Interviewer: The target is a Cof-subfamily hydrolase of the haloacid dehalogenase superfamily, from Eubacterium.

Target sequence: MGEIKLVALDMDGTTLNSDISLAGQTRQAIQAVMDYGIKIVPCTGRVMDEVPRDILDIPGICHAITSNGAQVTDLKNQKVLYSNTFKREELQEVVEILDHYDLMIEAYIDGGIWTEARCLERIWDYNVKEEYWSMFFKTRHAAPSRDTFIDRILCSPVEKFNIFFRHQKERARLAEQLRQKTEMTVICAAENNLEINNPTANKGDGLKHLCGRLNISGDEVMAIGDSNNDIEMLKYAGLAVAMGNGGERVKQVSDYVTTTNDDGGVALALDRFILKRPS

Starting minibinder: MSDDDEDSEYGLSYAEYLELQELEAKAERGELDPEELERFLYRLAREMYRRNPNLPPMARKFFLALIKDSFGEEIAERFSRLLDEFIREFGGRR

The two are predicted to dock like this:
Amino acid sequence: MGEIKLVALDMDGTTLNSDISLAGQTRQAIQAVMDYGIKIVPCTGRVMDEVPRDILDIPGICHAITSNGAQVTDLKNQKVLYSNTFKREELQEVVEILDHYDLMIEAYIDGGIWTEARCLERIWDYNVKEEYWSMFFKTRHAAPSRDTFIDRILCSPVEKFNIFFRHQKERARLAEQLRQKTEMTVICAAENNLEINNPTANKGDGLKHLCGRLNISGDEVMAIGDSNNDIEMLKYAGLAVAMGNGGERVKQVSDYVTTTNDDGGVALALDRFILKRPS
Amino acid sequence: MSDDDEDSEYGLSYAEYLELQELEAKAERGELDPEELERFLYRLAREMYRRNPNLPPMARKFFLALIKDSFGEEIAERFSRLLDEFIREFGGRR
């Protein structure tokens, strides 16, 4: 293992506890790593506006990879360094397929999330958990009609789609249809959603582009993740760490399995491989 | 089929949606006028009743949770009472 210069951190299920909080132990380890002159980069499926301030406000965090790698941002200069959004023809393919289903469609555009007002007002029908209803209502940009929403999608640099289902049984069918009829990357990140990314957008791609700009090779990268959307990032990194709560495939592509997100797994991995401290 | 959606009939109009968002933004900035909020809540309760005199329990739960999170427990309880008043006074329960 060469000298590590950058650590790419997944957020949900990795850096964040199950209650979406940042544990003090984890924050302290992140800061200590940065005090060594090593970059810490949040690398998340979340859109920029949803990345917790607890993370972004840590002194020394200068970059973020968001929307599963579709956007890479220089936080210090508030500048997008790289984007990999859907092409118009890809948007048309996706929309045409989605139109046959009763869905709450979320389109990630310019760091925010767009959806239909009608879906937000009936959010319980789309199997969104009650604890998220107020947050969704407050943070989503709501289009007044389906036609207006579709026009927004087709005319915008869409980073990612996230789909909730009126009829949960249709998820498997929609996922199959998208995989058969398009080149889109389809991810079931939770039990009740479906994510659609363009074929070249993933966390590994975003990380590769950031590292290229920073003159950092993959051999000098440590990555930590827990889910299938982390696999490309983990394969890119010279040191890949899976969370204890991660899936079997994630663990199989990793060099080390740490403890769970609720048991300080990120802090333990940082201590072991960078800070060399007894945990 | 009776399960066909009449969803627009118990949701917010787009104008109400926008006004609620602006009131929340004002509250976060410490600029919320209590009288403006009270008039909006009264109008909203009236219009929700007019659109659906038998407001589904989940819709009621959603809006109460939203108002509580945005404006606090006391305001949410007042809105709940406004909804009940419209049901009692104009709902034909007599």
């Amino acid at each position: 293992m060469g000298e590590i210069k950058l650590v790419a951190l997944d957020m949900d299920g990795t850096t964040l506890n199950s209650d979406i909080s940042l544990a003090g132990q984890t924050r302290q380890a992140i800061q200590a790593v940065m005090d060594y002159g090593i970059k810490i980069v949040p690398c998340t499926g979340r859109v920029m506006d949803e990345v917790p301030r607890d993370i972004l406000d840590i002194p020394g965090i200068c970059h973020a990879i968001t929307s599963n790698g579709a956007q890479v941002t220089d936080l210090k200069n508030q500048k997008v360094l790289y984007s990999n959004t859907f092409k118009r023809e890809e948007l048309q393919e996706v929309v045409e397929i989605l139109d046959h289903y009763d869905l709450m469609i979320e389109a990630y555009i310019d760091g925010g999330i767009w959806t239909e007002a009608r879906c937000l007002e009936r959010i319980w029908d789309y199997n969104v958990k009650e604890e998220y209803w107020s947050m969704f209502f407050k943070t989503r940009h709501a289009a007044p009609s389906r036609d207006t929403f579709i026009d927004r999608i087709l005319c915008s640099p869409v980073e990612k789609f996230n789909i909730f289902f009126r009829h949960q049984k249709e998820r498997a069918r929609l996922a199959e249809q998208l995989r058969q009829k398009t080149e889109m990357t389809v991810i079931c990140a939770a039990e009740n959603n479906l994510e659609i990314n363009n074929p070249t957008a993933n966390k590994g791609d975003g990380l590769k582009h950031l590292c290229g700009r920073l003159n950092i090779s993959g051999d000098e990268v440590m990555a930590i993740g827990d889910s299938n959307n982390d696999i490309e990032m983990l394969k890119y990194a010279g040191l890949a760490v899976a969370m204890g709560n991660g899936g079997e495939r994630v663990k199989q592509v990793s060099d080390y399995v740490t403890t769970t997100n609720d048991d300080g797994g990120v802090a333990l991995a940082l201590d072991r491989f960078i800070l060399k401290r007894p945990s | 089929m009776s399960d066909d959606d009449e969803d627009s009939e118990y949701g917010l109009s787009y104008a109400e949606y926008l006004e609620l968002q602006e009131l929340e933004a004002k509250a976060e900035r410490g600029e919320l006028d209590p009288e403006e909020l009270e008039r909006f809540l009264y109008r909203l309760a009236r219009e929700m009743y007019r659109r659906n005199p038998n407001l589904p329990p989940m819709a009621r739960k959603f809006f109460l949770a939203l108002i509580k999170d945005s404006f606090g427990e006391e305001i949410a309880e007042r809105f709940s009472r406004l909804l009940d008043e419209f049901i009692r006074e104009f709902g034909g329960r007599r």

All structures and outcomes here are computed predictions, not experimental measurements.

What does the binder substitution p.Glu24Tyr do?

Designer: Glu24, in helix 1, rests against target Lys138. The mutant comes out ahead in the prediction and becomes the incumbent. Tyrosine touches the same lysine, and its ring probably offers a broader surface for the lysine's hydrocarbon stem.

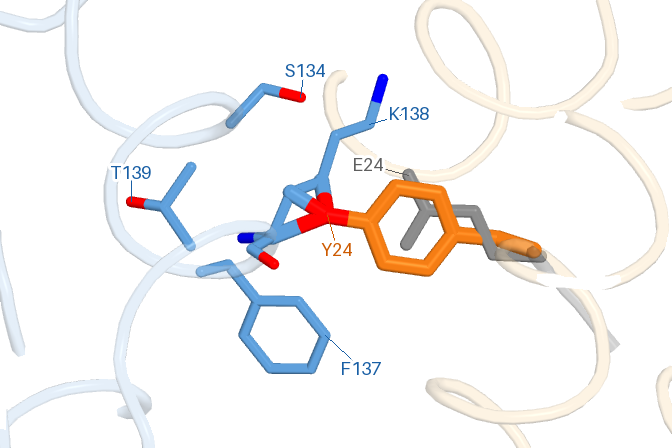
Binder p.Glu24Tyr near target Phe137 and Lys138, with the old side chain gray, the new one orange and target residues blue. Throughout, dashed lines are the polar contacts of just the one model drawn; the description keeps to bonds found in a majority of the models.

Interviewer: What about p.Tyr14Met with p.Phe62Tyr?

Designer: Tyr14, in helix 1, touches target Ala117 and Pro144 and hydrogen-bonds to Ala142's backbone. Phe62, in helix 3, sits among target Ile123, Trp124, Trp133 and Phe137. This pair is expected to give a weaker binder. Met14 keeps the packing without the hydrogen bond, while Tyr62 bonds to target Leu120's backbone and meets Glu121 but leaves Phe137. Either substitution could be responsible.

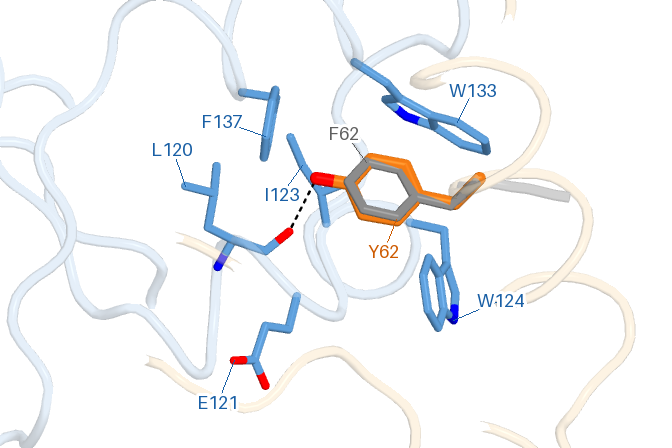
Binder p.Phe62Tyr with target Leu120, Trp124, Trp133 and Phe137.

Interviewer: And p.Tyr17Asn?

Designer: Tyr17, in helix 1, lies against target Phe137 and Ala142 and hydrogen-bonds to the backbones of Arg140 and Ala142. The prediction puts this mutant far behind. Asparagine still touches target Phe137 and bonds to Glu121, but loses both backbone bonds. It may be too small and polar to fill this space.

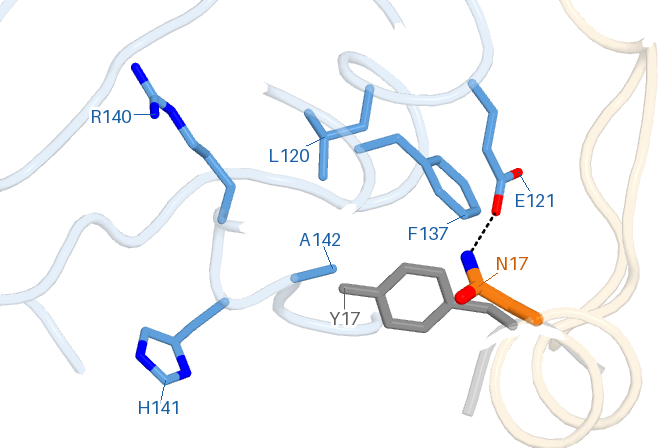
Binder p.Tyr17Asn with target Glu121, Phe137, Arg140 and Ala142.

Interviewer: How do p.Met58Glu and p.Asp69Phe fare together?

Designer: Both sit in helix 3. Met58 touches target Trp124 and Trp133, while Asp69 hydrogen-bonds to target Ser134 and forms a salt bridge with Lys138. A much weaker binder is expected. Glu58 loses target Trp133, and Phe69 gives up the serine bond and the salt bridge. Putting charge beside aromatic rings and removing it from a polar site could both hurt.

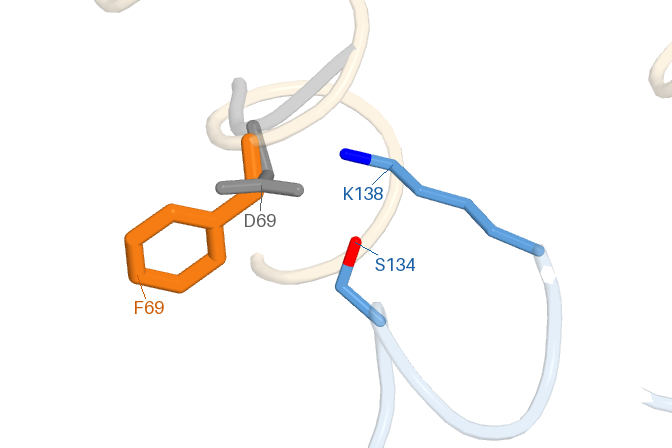
Binder p.Asp69Phe with target Ser134 and Lys138.

Interviewer: What happens with p.Gln21Tyr?

Designer: Gln21, in helix 1, hydrogen-bonds to the backbone of target Phe137. This mutant comes out far behind in the prediction. Tyrosine leans on target Lys138 instead, which apparently cannot make up for the lost bond.

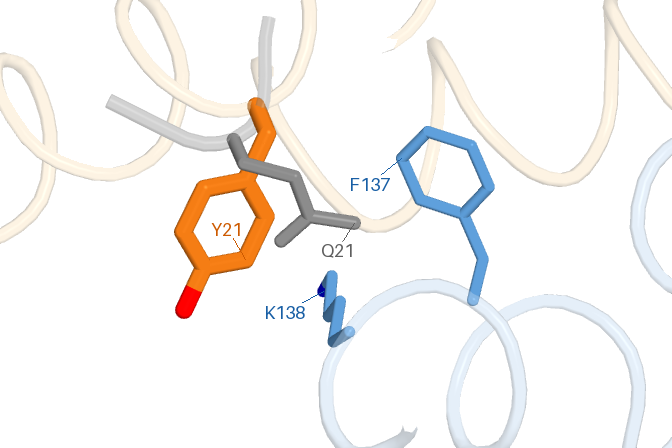
Binder p.Gln21Tyr with target Phe137 and Lys138.

Interviewer: And p.Gln21Glu?

Designer: It replaces the same glutamine, bonded to target Phe137. Predicted binding is much weaker than the incumbent's. Glutamate makes no lasting contact with the target. Although similar in shape to glutamine, it cannot donate a hydrogen bond to a backbone carbonyl, which likely explains the loss.

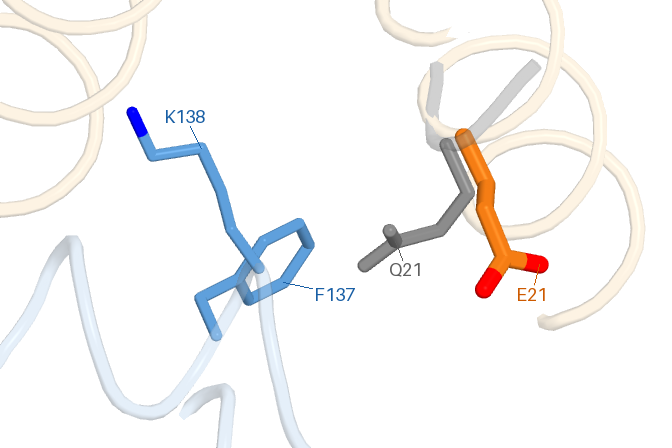
Binder p.Gln21Glu with target Phe137 and Lys138.

Interviewer: What about p.Lys61Ile with p.Phe63Leu?

Designer: In helix 3, Lys61 forms a salt bridge with target Glu130, while Phe63 has no consistent target partner. The pair falls far behind in the prediction. Ile61 only grazes target Glu130 and Trp133, and Leu63 makes no lasting contact. The missing salt bridge is a plausible cause, though position 63 could matter to the binder's own fold.

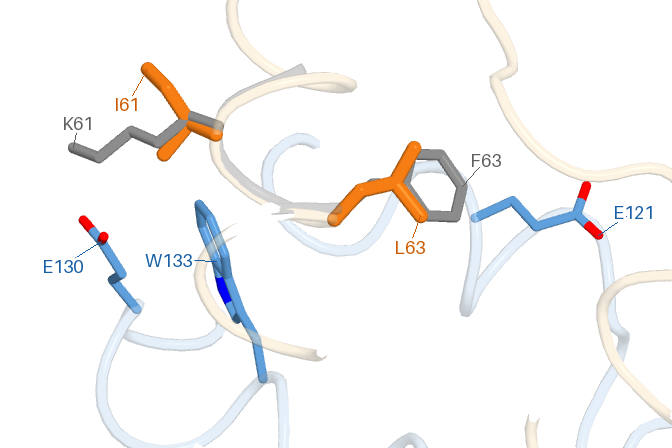
Binder p.Lys61Ile and p.Phe63Leu with target Glu121, Glu130 and Trp133.

Interviewer: How about p.Leu12Arg with p.Leu66Met?

Designer: Leu12, in a loop, touches target Glu121 and Phe137. Leu66, in helix 3, touches target Ser134 and Phe137. This mutant is expected to bind more weakly. Arg12 loses target Phe137, and Met66 loses target Ser134. Poorer packing around that target helix may be the reason, but neither substitution is isolated.

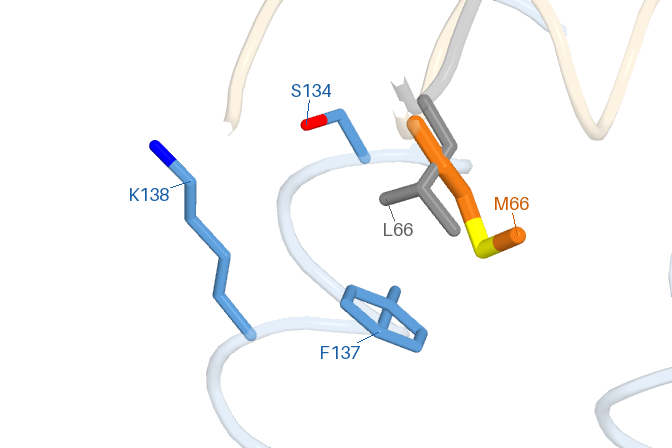
Binder p.Leu66Met with target Ser134, Phe137 and Lys138.

Interviewer: What does p.Tyr17Met do?

Designer: The incumbent still has Tyr17 against target Phe137 and Ala142, bonded to the Arg140 and Ala142 backbones. Methionine comes out ahead in the prediction and joins Tyr24 in the new incumbent. It gives up those bonds but nestles among target Ala117, Leu120, Glu121 and Phe137, while binder Gln21 picks up the bond to target Arg140. Together with the asparagine result, this suggests that nonpolar filling matters more here than hydrogen bonding.

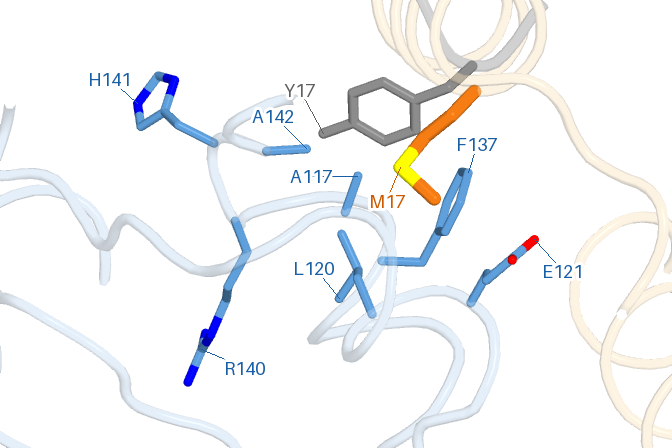
Binder p.Tyr17Met with target Ala117, Leu120, Glu121 and Phe137.

Interviewer: And p.Phe62Ile?

Designer: Phe62 now contacts target Glu121, Ile123, Trp124 and Trp133. The mutant is expected to be a far weaker binder. Isoleucine keeps only the tryptophans, and binder Ala59 loses touch with target Trp124. The shorter, branched side chain probably cannot reach across the pocket.

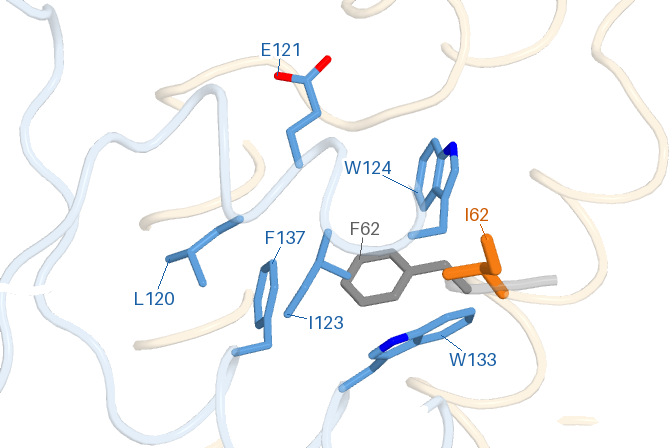
Binder p.Phe62Ile with target Glu121, Ile123, Trp124 and Trp133.

Interviewer: How does p.Met58Phe fare?

Designer: Met58 spans target Trp124 and Trp133. Phenylalanine comes out behind in the prediction. It touches only Trp124, perhaps because a rigid ring cannot adapt to both tryptophans as a flexible chain can.

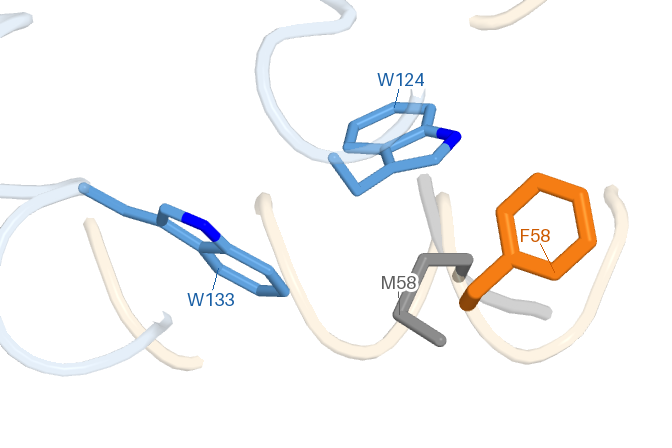
Binder p.Met58Phe with target Trp124 and Trp133.

Interviewer: What about p.Gln21Phe?

Designer: Gln21 now rests on target Phe137 and bonds to its backbone and that of Arg140. Much weaker binding is predicted. Phenylalanine stays against target Phe137 but makes neither bond, again pointing to the glutamine amide as the useful feature.

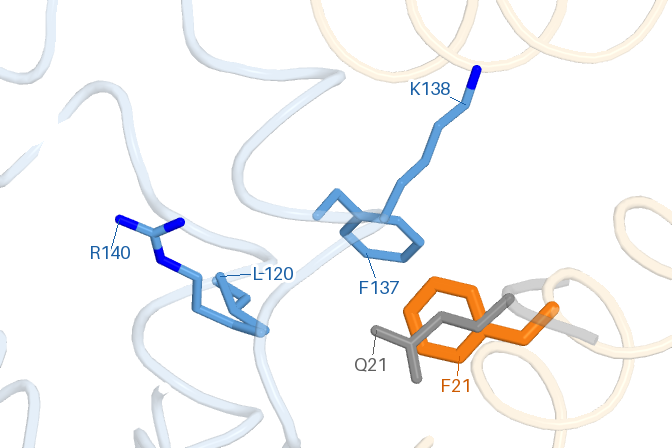
Binder p.Gln21Phe with target Phe137 and Arg140.

Interviewer: And p.Phe62Met with p.Phe63His?

Designer: Phe62 contacts target Glu121, Ile123, Trp124 and Trp133, while binder Phe63 just brushes Glu121. The prediction is about level, so the incumbent stays. Met62 keeps all those partners except Ile123, and His63 has no stable target contact. Methionine may supply reach that isoleucine lacks, although the paired substitutions could also offset each other.

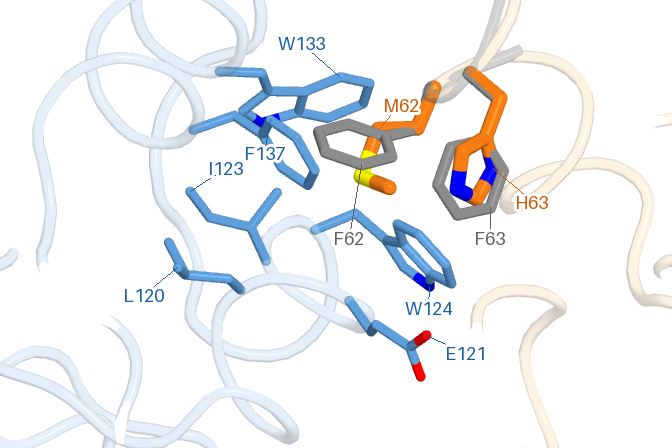
Binder p.Phe62Met and p.Phe63His with target Glu121, Ile123, Trp124 and Trp133.

Interviewer: What happens with p.Leu12Met and p.Tyr24Trp?

Designer: Leu12 touches target Phe137, and Tyr24 touches target Lys138. Expected binding is essentially unchanged, and neither substitution is kept. Both contacts persist, while Met12 adds a backbone hydrogen bond with target Glu121 and Trp24 reaches target Phe137. The contacts do not explain why these additions bring no gain.

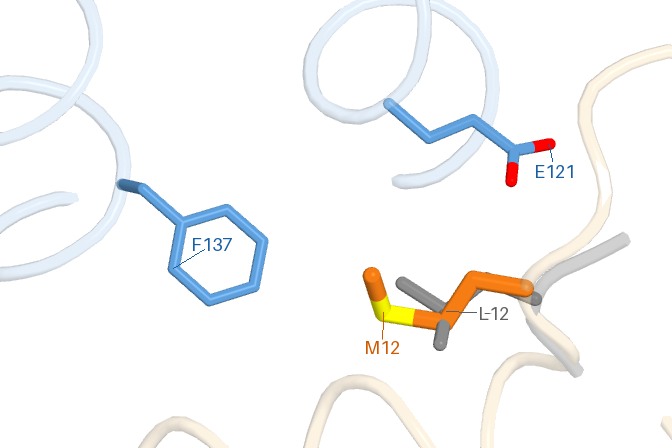
Binder p.Leu12Met with target Glu121 and Phe137.

Interviewer: How about p.Tyr24Met with p.Lys61Tyr?

Designer: Tyr24 lies on target Lys138, and Lys61 pairs with the charge of target Glu130. This mutant is expected to be a stronger binder and becomes the incumbent. Met24 touches target Phe137 as well as Lys138. Tyr61 hydrogen-bonds to target Glu130 and lies against it and Trp133, which binder Ala65 now also touches. Tyrosine may replace the salt bridge by combining a polar tip with a packing surface, but the credit cannot be divided between the substitutions.

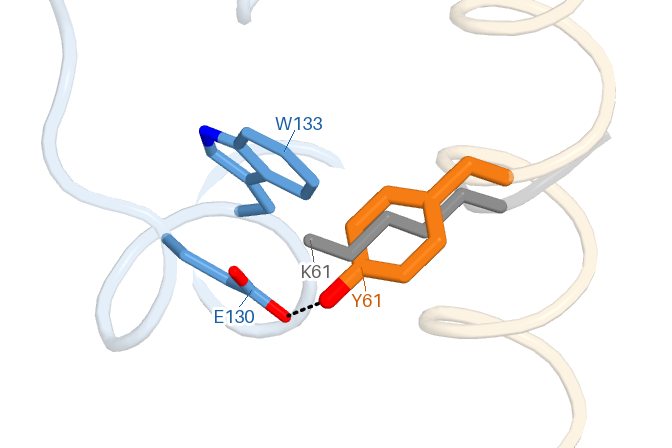
Binder p.Lys61Tyr with target Glu130 and Trp133.

Interviewer: Which design is best overall?

Designer: That incumbent, which differs from the start by p.Tyr17Met, p.Glu24Met and p.Lys61Tyr. It comes out far ahead of the start in the prediction, with a confidently modelled interface.

Final sequence: MSDDDEDSEYGLSYAEMLELQELMAKAERGELDPEELERFLYRLAREMYRRNPNLPPMARYFFLALIKDSFGEEIAERFSRLLDEFIREFGGRR

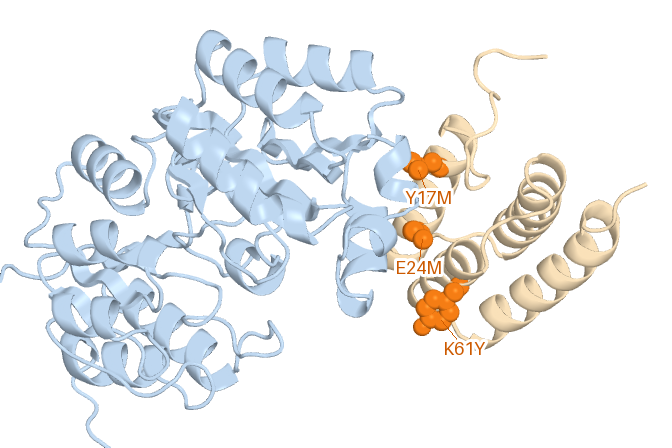
The whole final complex, with the target pale blue, the binder pale orange and side chains that differ from the start as orange spheres.

Interviewer: So what does this target want from a binder?

Designer: The predictions favor nonpolar cover for target Trp124, Trp133 and Phe137. Binder Leu12, Met17, Leu20, Met24 and Leu66 gather around the phenylalanine, while binder Met58, Tyr61 and Phe62 meet the tryptophans. Flexible methionine suits positions 17 and 58, and a sizeable uncharged side chain suits 24. Position 62 appears to need reach, from phenylalanine or possibly methionine.

They also favor specific polar partners. The clearest is binder Gln21, whose amide bonds to the target backbone at Phe137 and Arg140. Paired substitutions suggest, less firmly, keeping binder Asp69 beside target Ser134 and Lys138, and a hydrogen-bond donor at position 61 facing target Glu130.

The predictions argue against aromatic or acidic replacements for Gln21, a small polar residue at 17, a short branched one at 62 and a rigid ring at 58. Nonpolar bulk seems to help only where its shape fits and the important polar partners stay satisfied.